Substitutions in a minibinder against a phage tail assembly protein

The starting design is a 92-residue minibinder that lays two helices and a loop against a mostly helical patch of its target, a phage tail assembly protein. All structures and binding outcomes described here are computational predictions, not measurements.

Target sequence, possibly a single domain of the protein: MVQVRVHETPSAVAESPVKSDQVRDASGRVITLRELDPVQESRLTVAVGPEMAINVMYMNMYAFPAAAVADIDGEEYPLPQNPKQIEGMLAILGKSGLKAISASLRARAKDEDDEATATAAKN

Starting binder sequence: SEEEVLELEGQIEFRYQQLYNIEVLIPKLREQLGIAEEIGDFKHAEQIRRLIEQLKRVYPRIQREIEELEGELARAIREYAREQGFTGEEEE

The two are predicted to dock like this:
Amino acid sequence: MVQVRVHETPSAVAESPVKSDQVRDASGRVITLRELDPVQESRLTVAVGPEMAINVMYMNMYAFPAAAVADIDGEEYPLPQNPKQIEGMLAILGKSGLKAISASLRARAKDEDDEATATAAKN
Amino acid sequence: SEEEVLELEGQIEFRYQQLYNIEVLIPKLREQLGIAEEIGDFKHAEQIRRLIEQLKRVYPRIQREIEELEGELARAIREYAREQGFTGEEEE
Repeated sequence: MVQVRVHETPSAVAESPVKSDQVRDASGRVITLRELDPVQESRLTVAVGPEMAINVMYMNMYAFPAAAVADIDGEEYPLPQNPKQIEGMLAILGKSGLKAISASLRARAKDEDDEATATAAKN
Repeated sequence: SEEEVLELEGQIEFRYQQLYNIEVLIPKLREQLGIAEEIGDFKHAEQIRRLIEQLKRVYPRIQREIEELEGELARAIREYAREQGFTGEEEE
């Protein structure tokens, strides 16, 4: 993406989010996402503790998205190591940040389906 | 009351989901425990081992909570059925 001819004069270059690891939320913040490897996922599972680790909805909707935040507008954030750090990141993200992250994750999961769906149509 | 029955049913369902999640999570944690030991991350391996032991203790605790809730649900259902068919509330 970065190598794309900027030269796509369209202002999209000036403001466009990069395709790789960044999203823009509704408040205009640029959030850089990290991809967790299985070791980092297990560290997060330990960090949330047994009661929350077995709540798949909590993990998928809140803990993993919070842990995915590497940077917001240039300010770096490490992997959360306890529930308080997860809650702190959720407070920073707010609804707009979480929505943007969730939309990015859903969009990537739908890449395979969108090709088939776009063919079918419009009805 | 109908509200109580619905709440108890939801609480029981939630706990059955927790049991299933433990059954899925422990094998995944054992795999990660082996990896942590293989790469020499022994602090993380210890944390995983502790989490597995905690989950093993949580499991029977949740089973007991389900049993207690099922007893409460049975009572609530009988009271709701009486309200529907009898309508006379017992004087407190």

On binder helix 1, Q18 and I22 rest against target I54, L25 against target T45 and A53, and Q32 against target P38 and S42. Binder D41, in the loop, forms a salt bridge with target R43. On helix 2, H44 hydrogen-bonds to target S42 and lies against both S42 and R43, while Q47 meets target V46. Further along, L51 covers target T45, V46 and P50, Q54 and L55 adjoin target P50, and R61 forms a salt bridge with target E51. Every substitution is in the binder, and each mutant is made from and compared with the best design so far, termed the parent.

Versus the parent, the Q32E/Q54Y mutant is predicted to be a much weaker binder. Binder Q32 touches target P38 and S42, and Q54 touches target P50, but the mutant cannot be placed reliably on the target. Either the new negative charge or the bulky ring could be responsible.

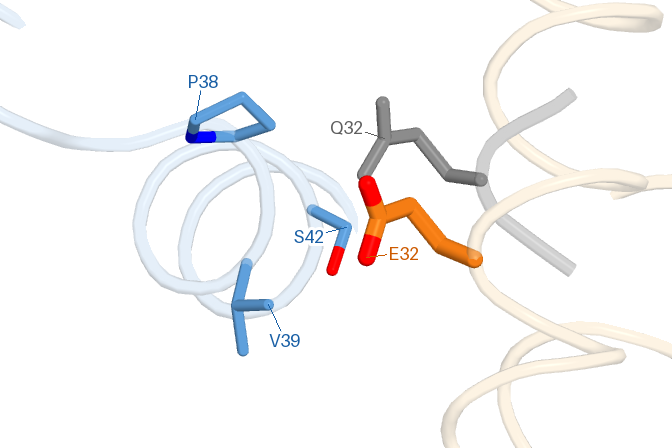
Q32E near target P38, V39 and S42, with the old side chain in gray, the new one in orange and target residues in blue. The close-ups each come from a single predicted structure, whose polar contacts are dashed; some don't hold up in repeat predictions, and the text doesn't count them.

When I22L and Q54V are introduced, predicted binding declines. The new side chains still reach target I54 and P50, respectively, and binder L29 gains a contact with target T45. However, binder Q18 leaves target I54 and binder R61 loses its salt bridge to target E51, losses that may outweigh the gain.

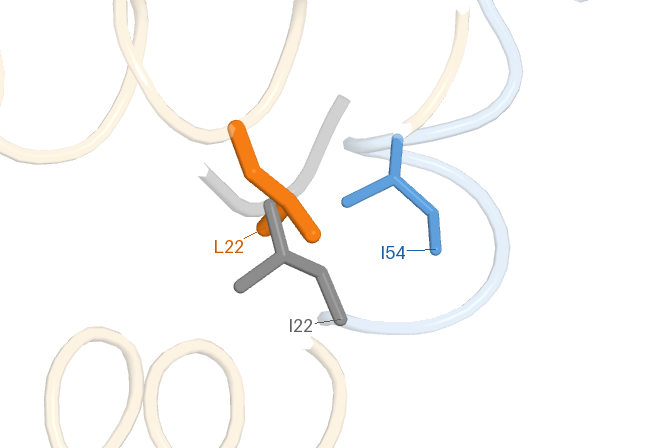
I22L with target I54.

With L55H, computed binding falls sharply. The parent's leucine sits against target P50, whereas the mutant has no dependable binding mode. A polar imidazole is probably a poor replacement for leucine beside the nonpolar proline ring.

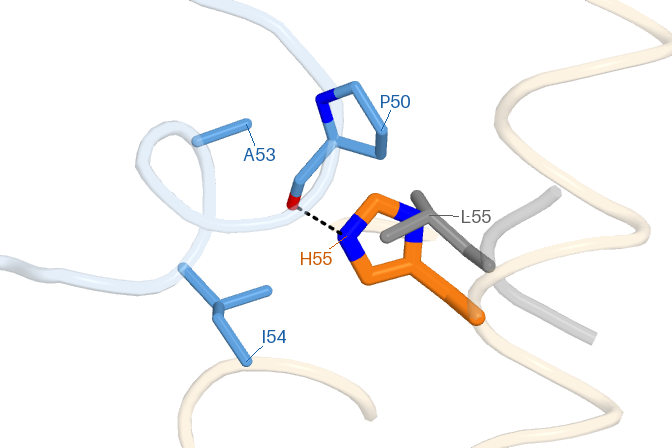
L55H with target P50, A53 and I54.

L51N is expected to weaken the complex greatly. Binder L51 spans target T45, V46 and P50, and with asparagine no convincing complex emerges. The small polar amide presumably cannot cover this largely hydrophobic surface and is costly to remove from water.

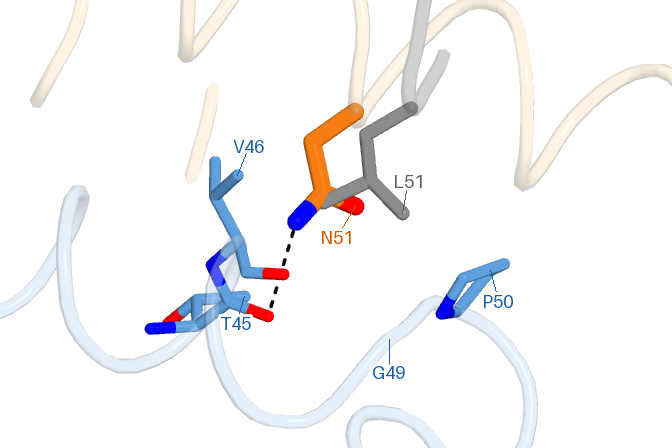
L51N with target T45, V46, G49 and P50.

The affinity of the H44Y mutant is estimated to be far below the parent's. Histidine fits against target S42 and R43 and hydrogen-bonds to the serine, while the mutant's placement is uncertain. Tyrosine can also hydrogen-bond, but its hydroxyl projects further and may overshoot this partner.

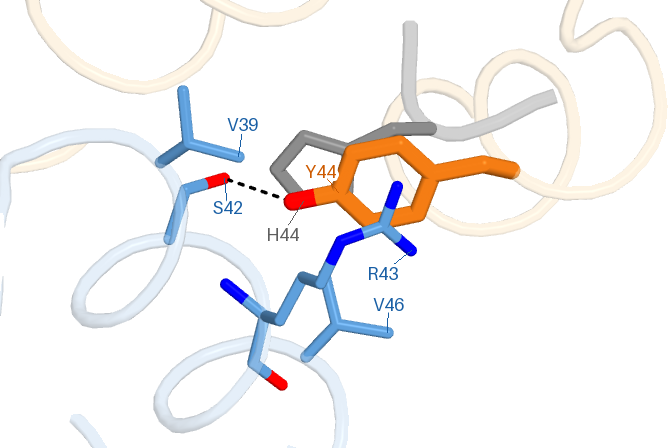
H44Y with target V39, S42, R43 and V46.

For L25F, the prediction is much weaker binding. Leucine lies against target T45 and A53, and the mutant finds no well-defined position. Such short target side chains may bring the helices too close to admit a rigid aromatic ring.

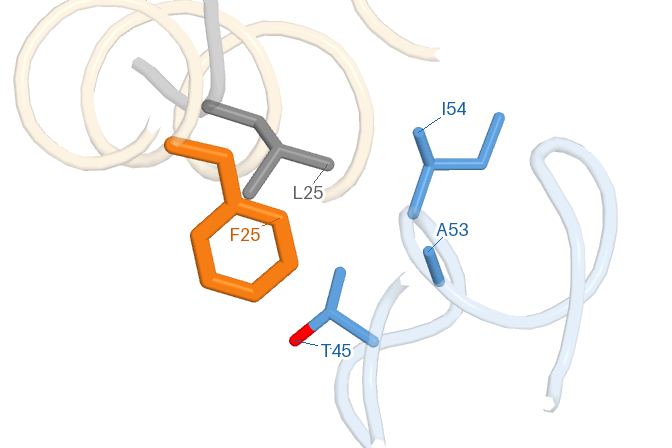
L25F with target T45, A53 and I54.

Compared with the parent, F14D/R61Y is predicted to bind far more weakly. In the parent, F14 on helix 1 only grazes target N55 and R61 pairs with target E51; the mutant yields no trustworthy arrangement. Tyrosine cannot keep that salt bridge, a plausible cause, although the new aspartate may also contribute.

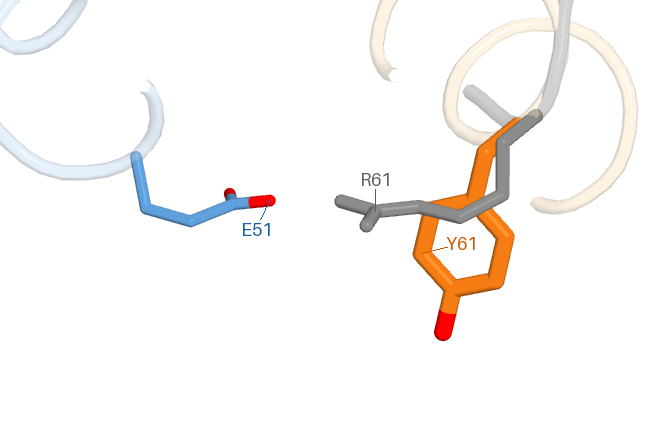
R61Y with target E51, the mutant overlaid on the parent's pose.

When Q32M is introduced, modelled binding holds roughly steady. Methionine keeps glutamine's contacts with target P38 and S42 and also reaches target V39, without evident benefit. A flexible chain of similar length appears able to stand in for the amide. The starting design remains the parent.

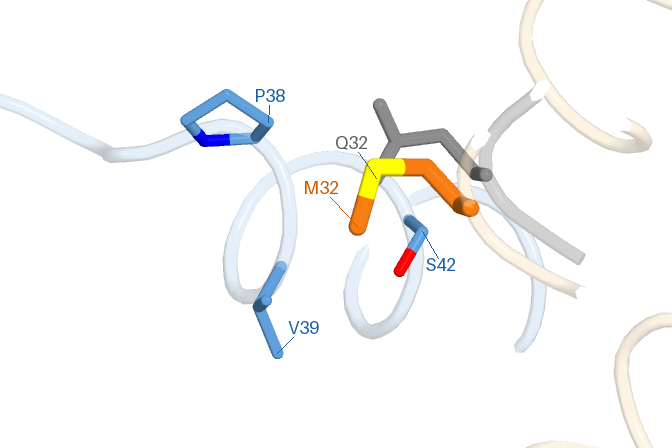
Q32M with target P38, V39 and S42.

With I12T, predicted binding goes up. Neither isoleucine nor the smaller, more polar threonine makes a persistent target contact from this helix 1 position, so the contacts do not explain the gain. The I12T mutant becomes the parent.

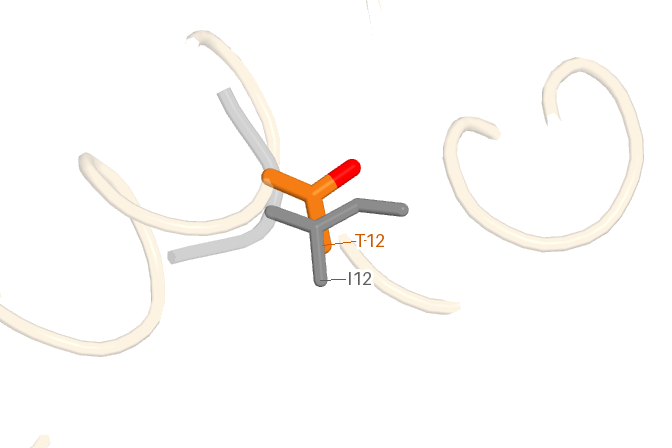
I12T, with the old binder overlaid on the new pose and no target residue near enough to draw.

L25M is expected to weaken the complex substantially. In the current parent, binder L25 rests on target T45, whereas methionine contacts target A53 and I54 instead. Taken with L25F, this suggests that the site needs the shape of leucine as well as its hydrophobicity.

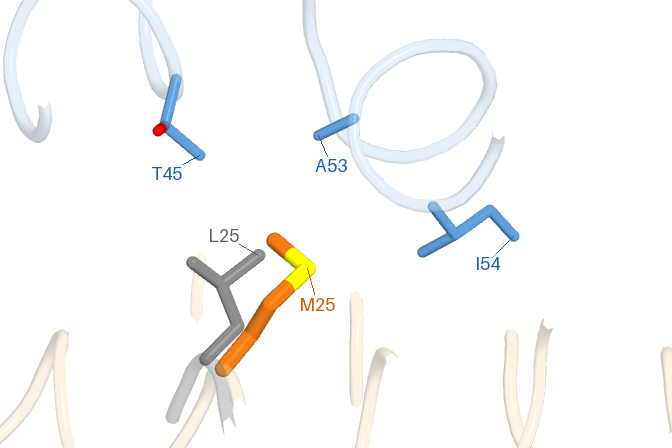
L25M with target T45, A53 and I54.

The estimated affinity of the Q32L mutant is much lower than the parent's. Leucine touches target P38 and S42 just as glutamine does, leaving the drop unexplained by contacts. Since methionine is tolerated, the shorter, branched shape is a likelier cause than the loss of polarity.

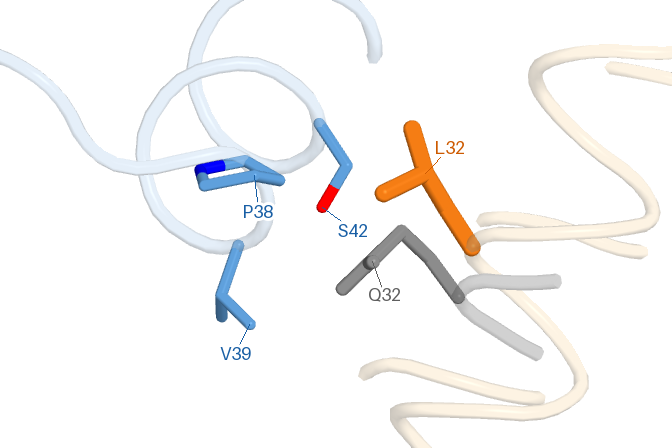
Q32L with target P38, V39 and S42.

For Q18L/I22T, the prediction is a large improvement in binding. Both parent residues lie against target I54; in the mutant, L18 keeps that contact while T22 only brushes it. Leucine may offer the isoleucine a better hydrophobic partner, and the smaller threonine may ease crowding, but neither substitution is tested alone. Both join I12T in the new parent.

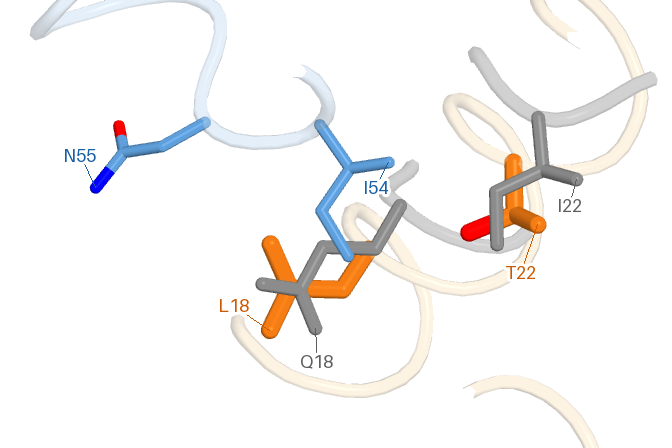
Q18L and I22T with target I54 and N55.

Against this parent, L25E/I62T is predicted to be a far weaker binder. Binder L25 contacts target T45 and A53, and I62 on helix 2 skims target I54, but the mutant does not settle reliably on the target. Burying a carboxylate at position 25 is a likely penalty, though I62T may share the blame.

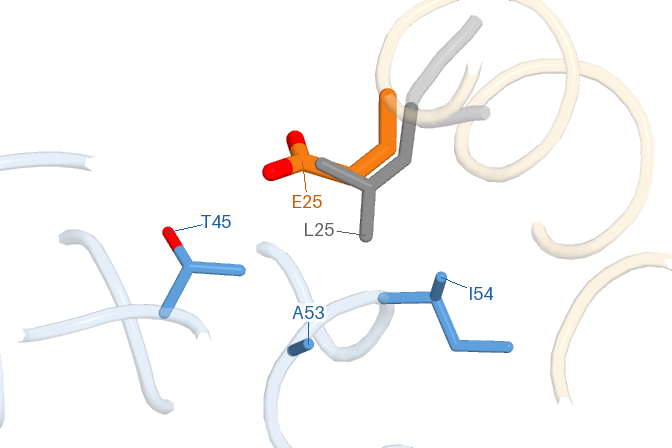
L25E with target T45, A53 and I54.

When R15H and Q32L are introduced together, computed binding declines. Position 15, on helix 1, has no lasting target contact with either side chain, while position 32 keeps target S42 but loses P38. The decline agrees with the earlier Q32L result, although the effect of R15H is not isolated.

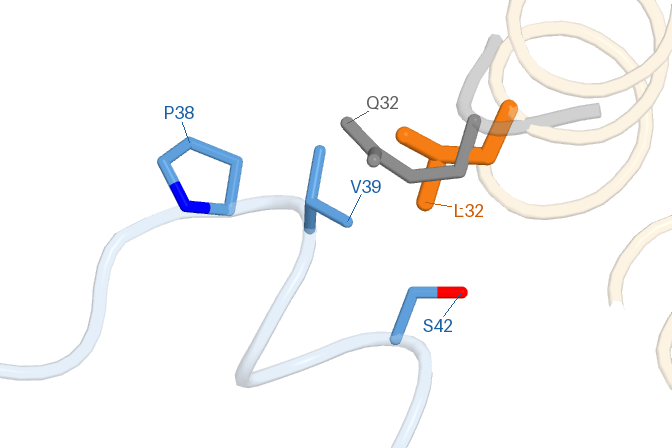
Q32L with target P38, V39 and S42.

With H44M/Q47E, predicted binding goes down. Methionine stays against target R43 but gives up histidine's packing and hydrogen bond with target S42, and glutamate keeps glutamine's contact with target V46. Binder Q32 gains a hydrogen bond to target S42, apparently too little to offset the missing histidine, the new charge beside a valine, or both.

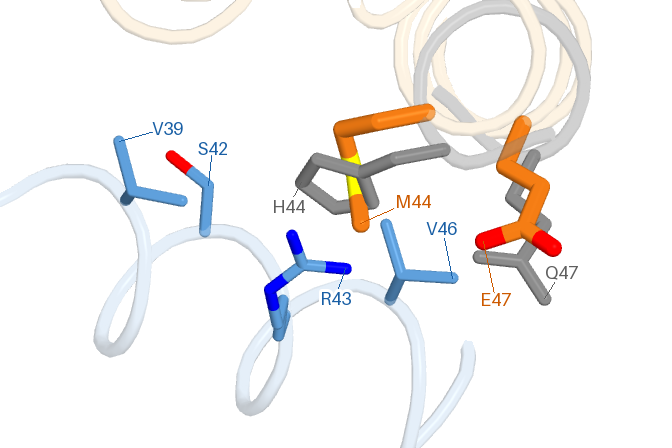
H44M and Q47E with target V39, S42, R43 and V46.

Q47D/L51F is expected to weaken the complex. The shorter aspartate retains little of glutamine's contact with target V46. Phenylalanine keeps leucine's contacts with target T45, V46 and P50 and extends to G49 and A53, while binder F14 comes to rest on target N55. Broader contact need not mean a better fit: the ring may crowd the site, or the aspartate may cost more than the ring adds.

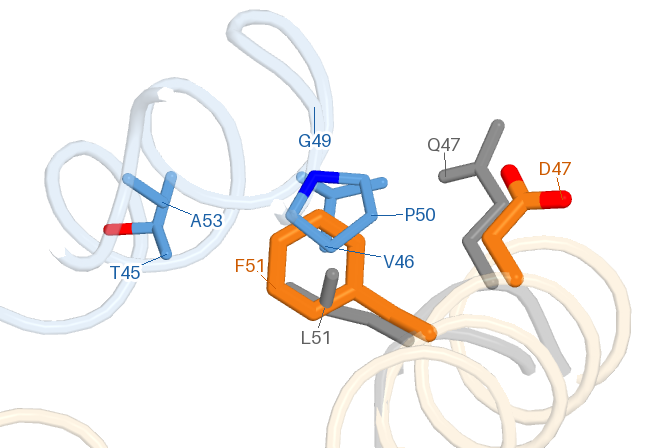
L51F and Q47D with target T45, V46, G49, P50 and A53.

The best design overall carries I12T, Q18L and I22T and is predicted to bind far better than the starting design. Its sequence is: SEEEVLELEGQTEFRYQLLYNTEVLIPKLREQLGIAEEIGDFKHAEQIRRLIEQLKRVYPRIQREIEELEGELARAIREYAREQGFTGEEEE

Its interface is modelled with confidence and preserves the starting contacts of the loop and helix 2. On helix 1, L18 lies against target I54. Binder N21, itself unchanged, hydrogen-bonds to the backbone of target I54 and nestles against target I54 and V56.

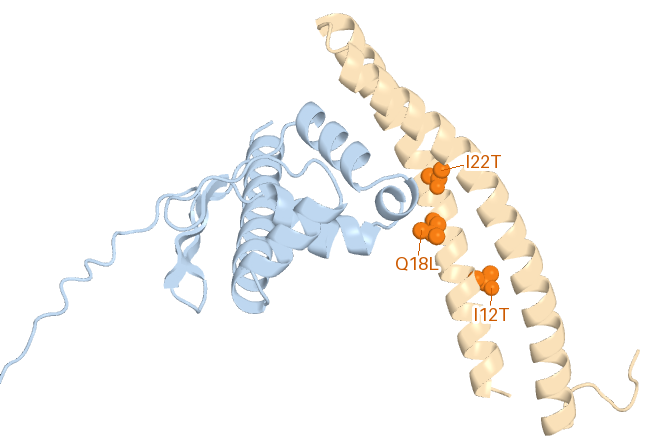
The whole final complex, with the target in pale blue, the binder in pale orange and side chains that differ from the start as orange spheres.

For this target, the predictions favor leucines at binder positions 25, 51 and 55, covering target T45, V46, P50 and A53. Around them, the best design retains H44 for its hydrogen bond to target S42, the glutamines at 47 and 54, and D41 and R61 opposite target R43 and E51, although neither salt bridge is tested alone. Position 32 suits a long, flexible side chain such as glutamine or methionine. Near target I54, the favored combination is leucine at 18 with threonine at 22, alongside N21, and threonine at 12 helps without a steady contact. The predictions disfavor polar replacements at 51 and 55, phenylalanine or methionine at 25, tyrosine at 44 and leucine at 32.